Tuning a helical minibinder against a UspA domain

A phenylalanine in a loop near the amino terminus marked the binding site on the target, a UspA domain-containing protein from Nostocales. A proline, a second phenylalanine and two tyrosines also contributed to this surface, which a 70-residue minibinder faced with its second and third helices. All complexes described here were computer models, and every binding outcome was a prediction drawn from them.

Target sequence: MSSPFSGFENTILTFQVADRTYTINAVGNRSLNYQPLIIKAVLKPTTDTSTVNRYANEIQQFAGADGHATLLEGYLVEPQAYPQGIEFLAEADIEIVVVIGKPETGRFKLLPVVQSPYVVAMGIDAITPIRGIFRRN

Starting binder: SPRERRQARAFVRELERFLRRLRRKFAPDDPDAQRVDRGLLNLMRTTREHPELAKQLRRDLVDVIEDRLN

The first step changed binder leucine 43 to alanine, shortening a second-helix side chain that rested on target Pro4. The substitution was predicted to be very helpful and gave the new working design. Alanine only grazed target Pro4 and Phe8, but the binder shifted, bringing its Thr46 against target Pro4 and Met122 and its Leu53 against target Tyr118. The leucine had probably kept the binder from settling into this position.

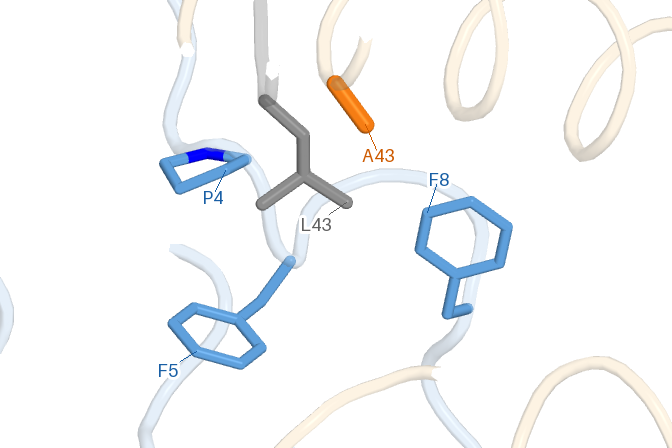
Leucine 43 to alanine beside target Pro4, Phe5 and Phe8, with the old side chain gray, the new one orange and the target blue. In every panel, a dashed line is a polar contact in that particular model; the text follows the consensus of the predictions, so the two can differ.

The next step combined valine 36 to alanine, leucine 57 to threonine, isoleucine 65 to valine and arginine 68 to asparagine. Binder Val36 and Ile65 had touched target Phe8, Leu57 had touched target Pro4 and Tyr118, and Arg68 had hydrogen-bonded to the target's Glu9 backbone. The set was predicted to be very harmful and was discarded. The binder moved, its Ala36 scarcely reached Phe8, and its Thr57 lay against target Ile127 instead. Shrinking several nonpolar side chains together may have loosened the fit.

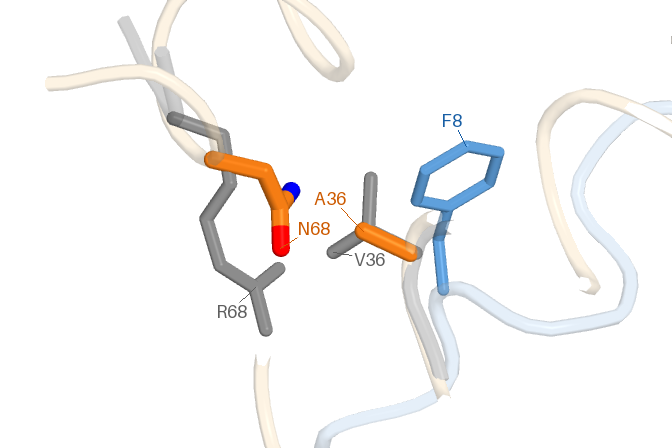
Arginine 68 to asparagine and valine 36 to alanine near target Phe8, with the old binder superimposed on the new pose.

Glutamate 49 to aspartate altered a binder residue with no lasting target contact. This small change was predicted to be very harmful and was dropped. The model could no longer place the binder reliably, a result the contacts did not explain.

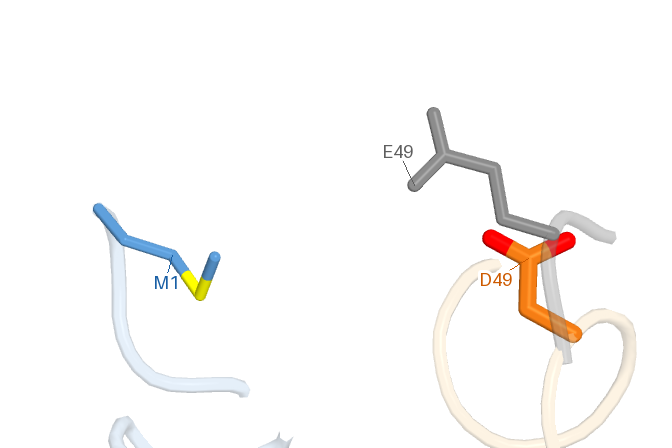
Glutamate 49 to aspartate near target Met1.

Leucine 40 to histidine replaced one of the binder side chains lying against target Phe8. It was predicted to be strongly harmful, so leucine stayed. Histidine still touched Phe8, but binder Val36 no longer did. A polar ring was probably a poor neighbor for this hydrophobic group.

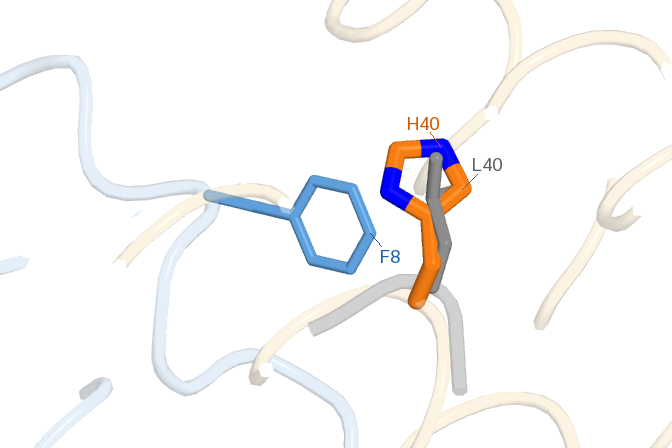
Leucine 40 to histidine beside target Phe8.

The following step made four substitutions: glutamate 4 to tyrosine, leucine 40 to phenylalanine, aspartate 67 to asparagine and arginine 68 to phenylalanine. Binder Glu4 and Asp67 had no stable partners, Leu40 touched target Phe8, and Arg68 bonded to the target's Glu9 backbone. Together they were predicted to be helpful, and all four entered the working design.

Binder Phe40 kept the Phe8 contact, Asn67 reached target Val98, and Phe68 lay against target Phe8, Asn10 and Ile100, while Tyr4 made no lasting contact. Binder Arg35 now hydrogen-bonded to the backbone of target Gly7 and Glu9, and binder Phe26 met target Ile100. Broader nonpolar coverage plausibly helped, although no single substitution could be credited.

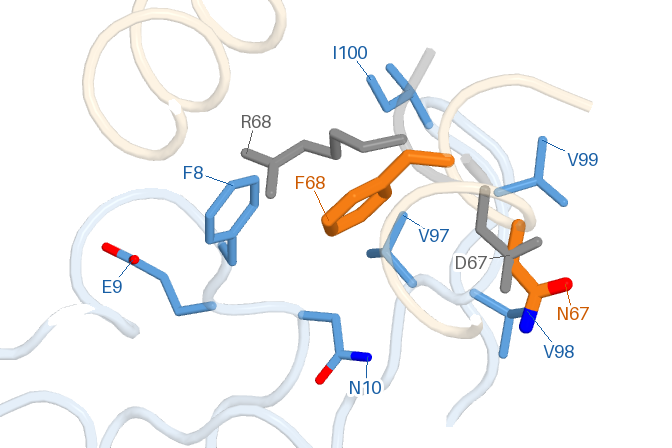
Arginine 68 to phenylalanine and aspartate 67 to asparagine near target Phe8, Asn10, Val98 and Ile100.

Phenylalanine 68 to isoleucine then removed the binder ring touching target Phe8, Asn10 and Ile100. The exchange was predicted to be harmless, but it offered no clear gain and phenylalanine was retained. Isoleucine rested on target Val99 instead, suggesting that another nonpolar contact could stand in for those of the ring.

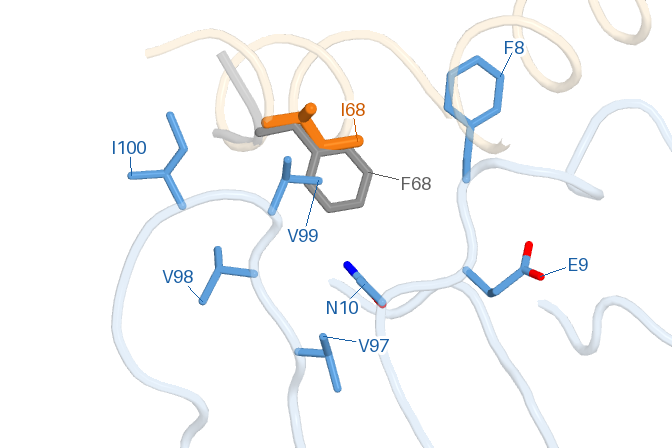
Phenylalanine 68 to isoleucine near target Phe8, Asn10, Val99 and Ile100.

Isoleucine 65 to arginine changed a third-helix residue that leaned on target Phe8. It was predicted to be very harmful and was rejected. Arginine found no stable partner, binder Phe68 lost target Phe8 and Asn10, and binder Val64 moved from target Val42 to Phe8. A long, charged side chain apparently disturbed the whole nonpolar cluster.

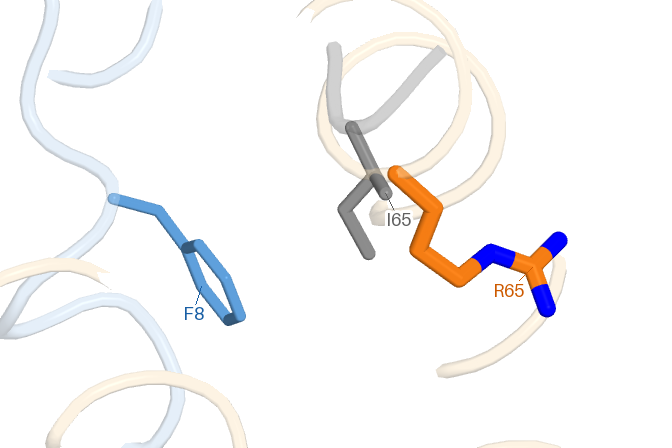
Isoleucine 65 to arginine near target Phe8.

Another step joined phenylalanine 26 to tyrosine, aspartate 60 to serine, aspartate 63 to glutamate and phenylalanine 68 to valine. Binder Phe26 and Phe68 had both reached target Ile100, and Asp63 had brushed target Lys44. Binder Asp60 had touched target Phe5 and hydrogen-bonded to target Tyr75 and Tyr118. The combination was predicted to be very harmful and was set aside.

Binder Glu63 gained a salt bridge to Lys44, Tyr26 stayed on Ile100 and Val68 moved to target Val99, but Ser60 bonded to neither tyrosine. A carboxylate accepts hydrogen bonds well from tyrosine hydroxyls, so its loss was a plausible, though unisolated, cause.

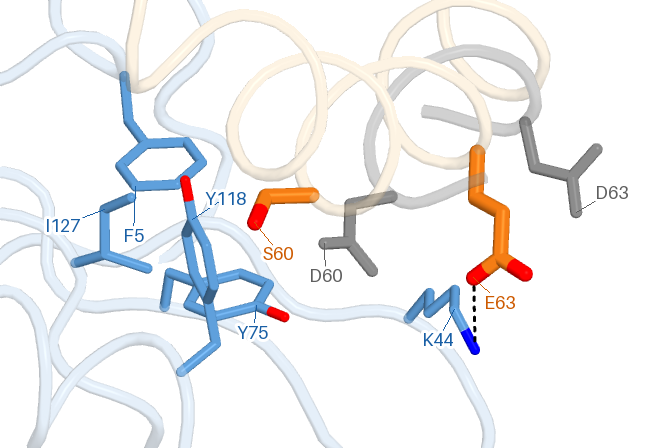
Aspartate 60 to serine and aspartate 63 to glutamate near target Phe5, Lys44, Tyr75 and Tyr118.

Next came arginine 45 to glutamine, glutamine 56 to arginine, isoleucine 65 to aspartate and phenylalanine 68 to tyrosine. Binder Arg45 had skimmed target Met1 and Ser2, Gln56 had met target Pro117 and Tyr118, and Ile65 and Phe68 had touched target Phe8. This variant was predicted to be severely harmful and was not kept. No dependable binding arrangement emerged. The charge at position 65 was one suspect, given the result with arginine there.

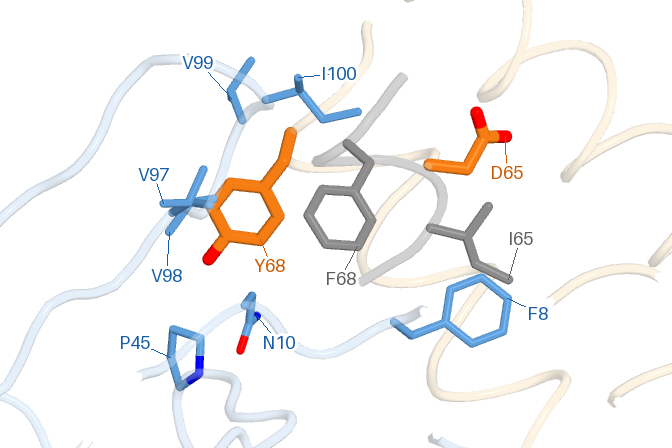
Phenylalanine 68 to tyrosine and isoleucine 65 to aspartate near target Phe8, Asn10 and Ile100, superimposed on the working design's pose.

Arginine 35 to isoleucine replaced the binder's hydrogen-bond partner for the backbone of target Gly7 and Glu9. The substitution was predicted to be harmful, and arginine remained. Isoleucine made only a glancing contact with Gly7, and binder Phe68 lost target Asn10. This stretch of backbone seemed to favor a long hydrogen-bond donor over a hydrocarbon.

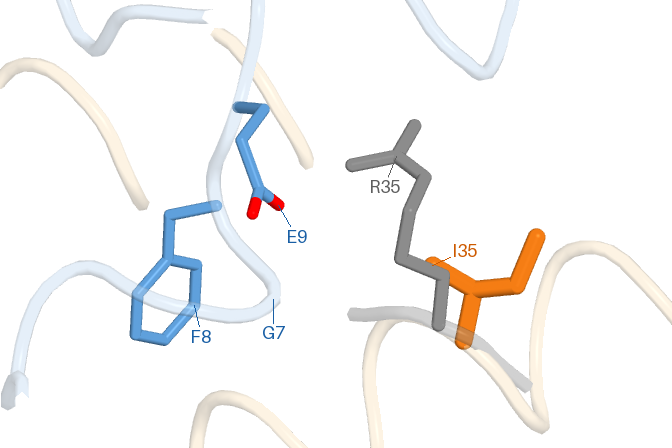
Arginine 35 to isoleucine beside target Gly7, Phe8 and Glu9.

A further step reworked the third helix with arginine 59 to lysine, aspartate 60 to serine, valine 64 to threonine and isoleucine 65 to tryptophan. These binder residues had engaged, respectively, target Lys44, the two tyrosines, Val42 and Phe8. The group was predicted to be very harmful and was abandoned. The binder's placement became uncertain, perhaps through lost tyrosine bonds or crowding by tryptophan.

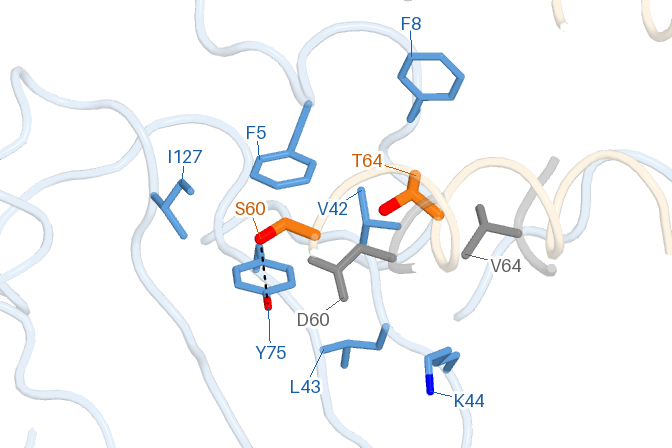
Aspartate 60 to serine and valine 64 to threonine near target Phe5, Val42, Lys44 and Tyr75.

Arginine 59 to proline changed a binder residue linked to target Lys44 by a backbone hydrogen bond. It too was predicted to be very harmful and was dropped. The bond disappeared, and binder Leu53 left target Ala121 and Met122 for Ile124. Proline cannot donate a backbone hydrogen bond and probably distorted the helix.

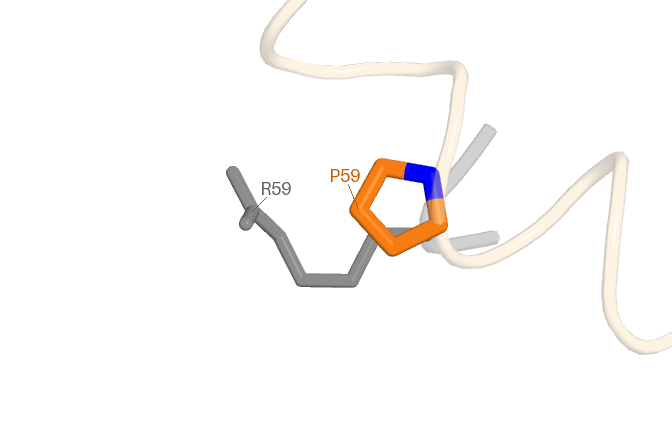
Arginine 59 to proline, with no target residue near enough to be drawn.

Leucine 57 to glutamine altered the binder side chain touching both target Pro4 and Tyr118. The change was predicted to be strongly harmful, so leucine was kept. The complex could not be modeled with confidence. A polar amide probably suited these two rings poorly, consistent with the earlier set containing threonine here.

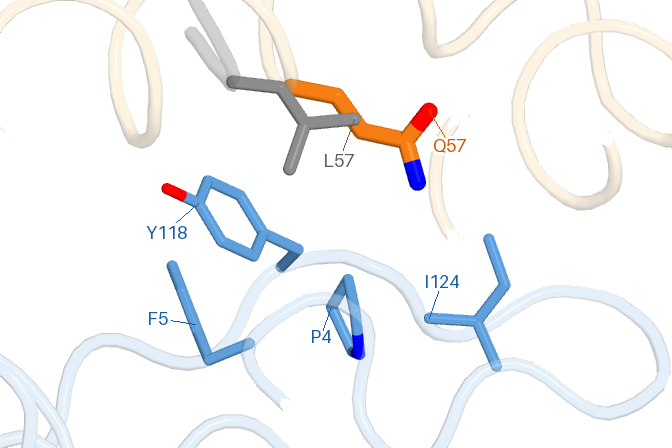
Leucine 57 to glutamine near target Pro4, Phe5, Tyr118 and Ile124.

Valine 36 to threonine, alanine 43 to tyrosine, leucine 61 to isoleucine and asparagine 67 to valine were then tried together. Binder Val36 and Leu61 had touched target Phe8, with Leu61 also on target Phe5. Binder Ala43 had grazed target Pro4 and Phe8, and Asn67 had met target Val98. The variant was predicted to be very harmful and was discarded. It had no reliable orientation, possibly because tyrosine restored bulk where trimming had helped.

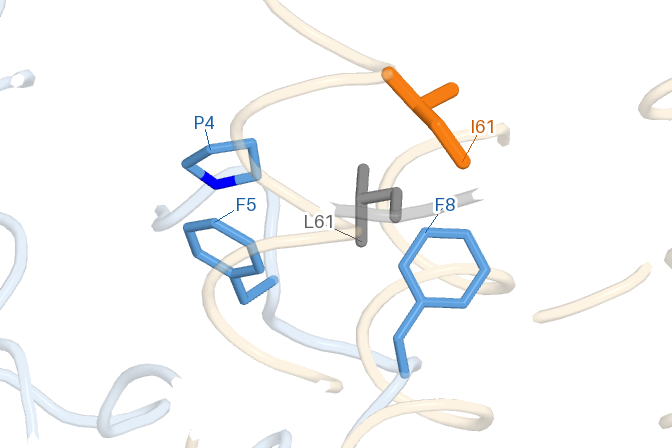
Leucine 61 to isoleucine near target Pro4, Phe5 and Phe8, superimposed on the working design's pose.

Another set comprised arginine 38 to asparagine, phenylalanine 40 to methionine, glutamine 56 to glycine and asparagine 67 to histidine. These binder residues had respectively brushed target Ser6, touched Phe8, engaged Pro117 and Tyr118, and met Val98. The step was predicted to be harmful and was not adopted. Binder Met40 kept Phe8 and His67 bonded to the target's Gly101 backbone, but Gly56 hardly reached Tyr118, and Phe68 lost target Phe8 and Asn10. Lost packing and glycine's weak helix preference may have outweighed the new bond.

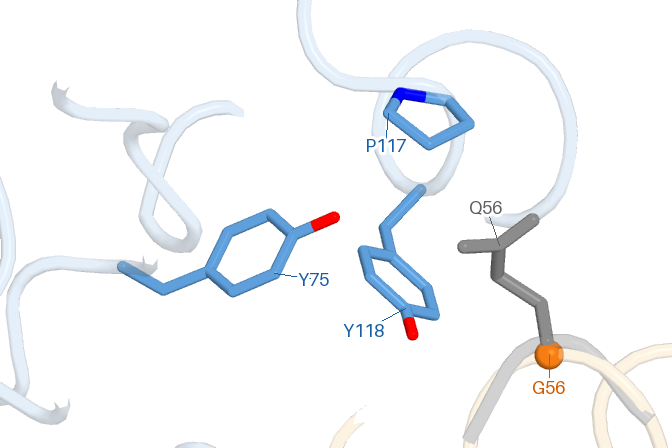
Glutamine 56 to glycine near target Tyr75, Pro117 and Tyr118.

Alanine 43 to leucine was then combined with histidine 50 to arginine, leucine 57 to glutamine and aspartate 60 to asparagine. Binder Ala43 and Leu57 had faced target Pro4, His50 had skimmed target Ala121 and Met122, and Asp60 had bonded to both target tyrosines. The set was predicted to be very harmful and was rejected. No trustworthy complex emerged, but Gln57 alone had done the same, so little could be inferred about the others.

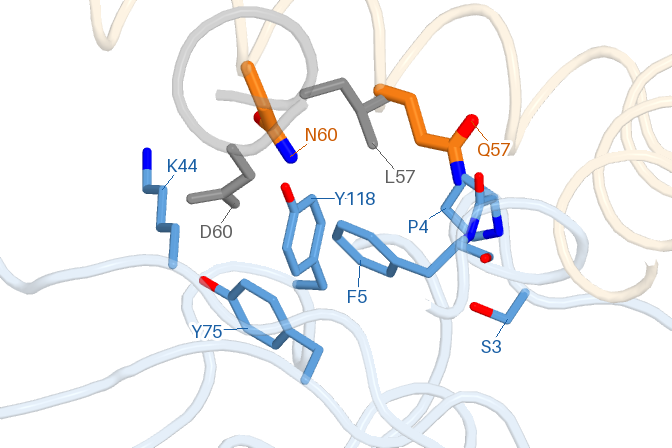
Aspartate 60 to asparagine and leucine 57 to glutamine near target Pro4, Phe5, Tyr75 and Tyr118, superimposed on the working design's pose.

The best design overall therefore carried Tyr4, Phe40, Ala43, Asn67 and Phe68. It was predicted to bind far better than the starting binder, and its interface was modeled with confidence.

Final binder: SPRYRRQARAFVRELERFLRRLRRKFAPDDPDAQRVDRGFLNAMRTTREHPELAKQLRRDLVDVIENFLN

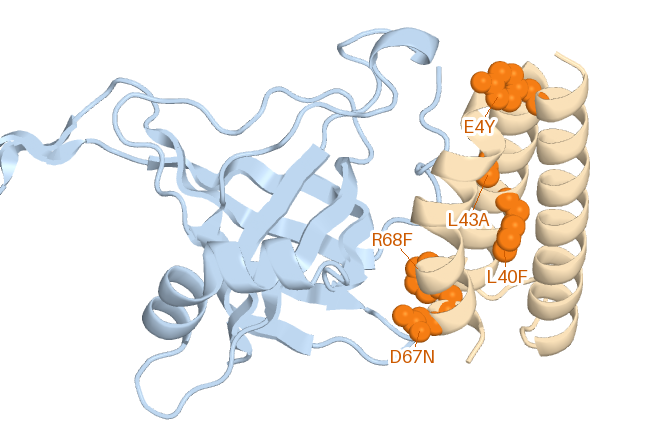
The final complex, with the target pale blue, the binder pale orange and the side chains that differ from the start as orange spheres.

The predictions favored a nonpolar surround for target Phe8, supplied by binder Val36, Phe40, Leu61 and Ile65, with either phenylalanine or isoleucine at position 68. They favored a small residue at binder position 43 and leucine at 57, against target Pro4 and Tyr118. At the edges they favored binder Arg35 as a donor to the target's loop backbone and, less certainly because it was never changed alone, binder Asp60 as an acceptor for target Tyr75 and Tyr118. They argued against polar or charged side chains at binder positions 40, 57 and 65, bulk at 43, proline at 59 and, for unexplained reasons, aspartate at 49.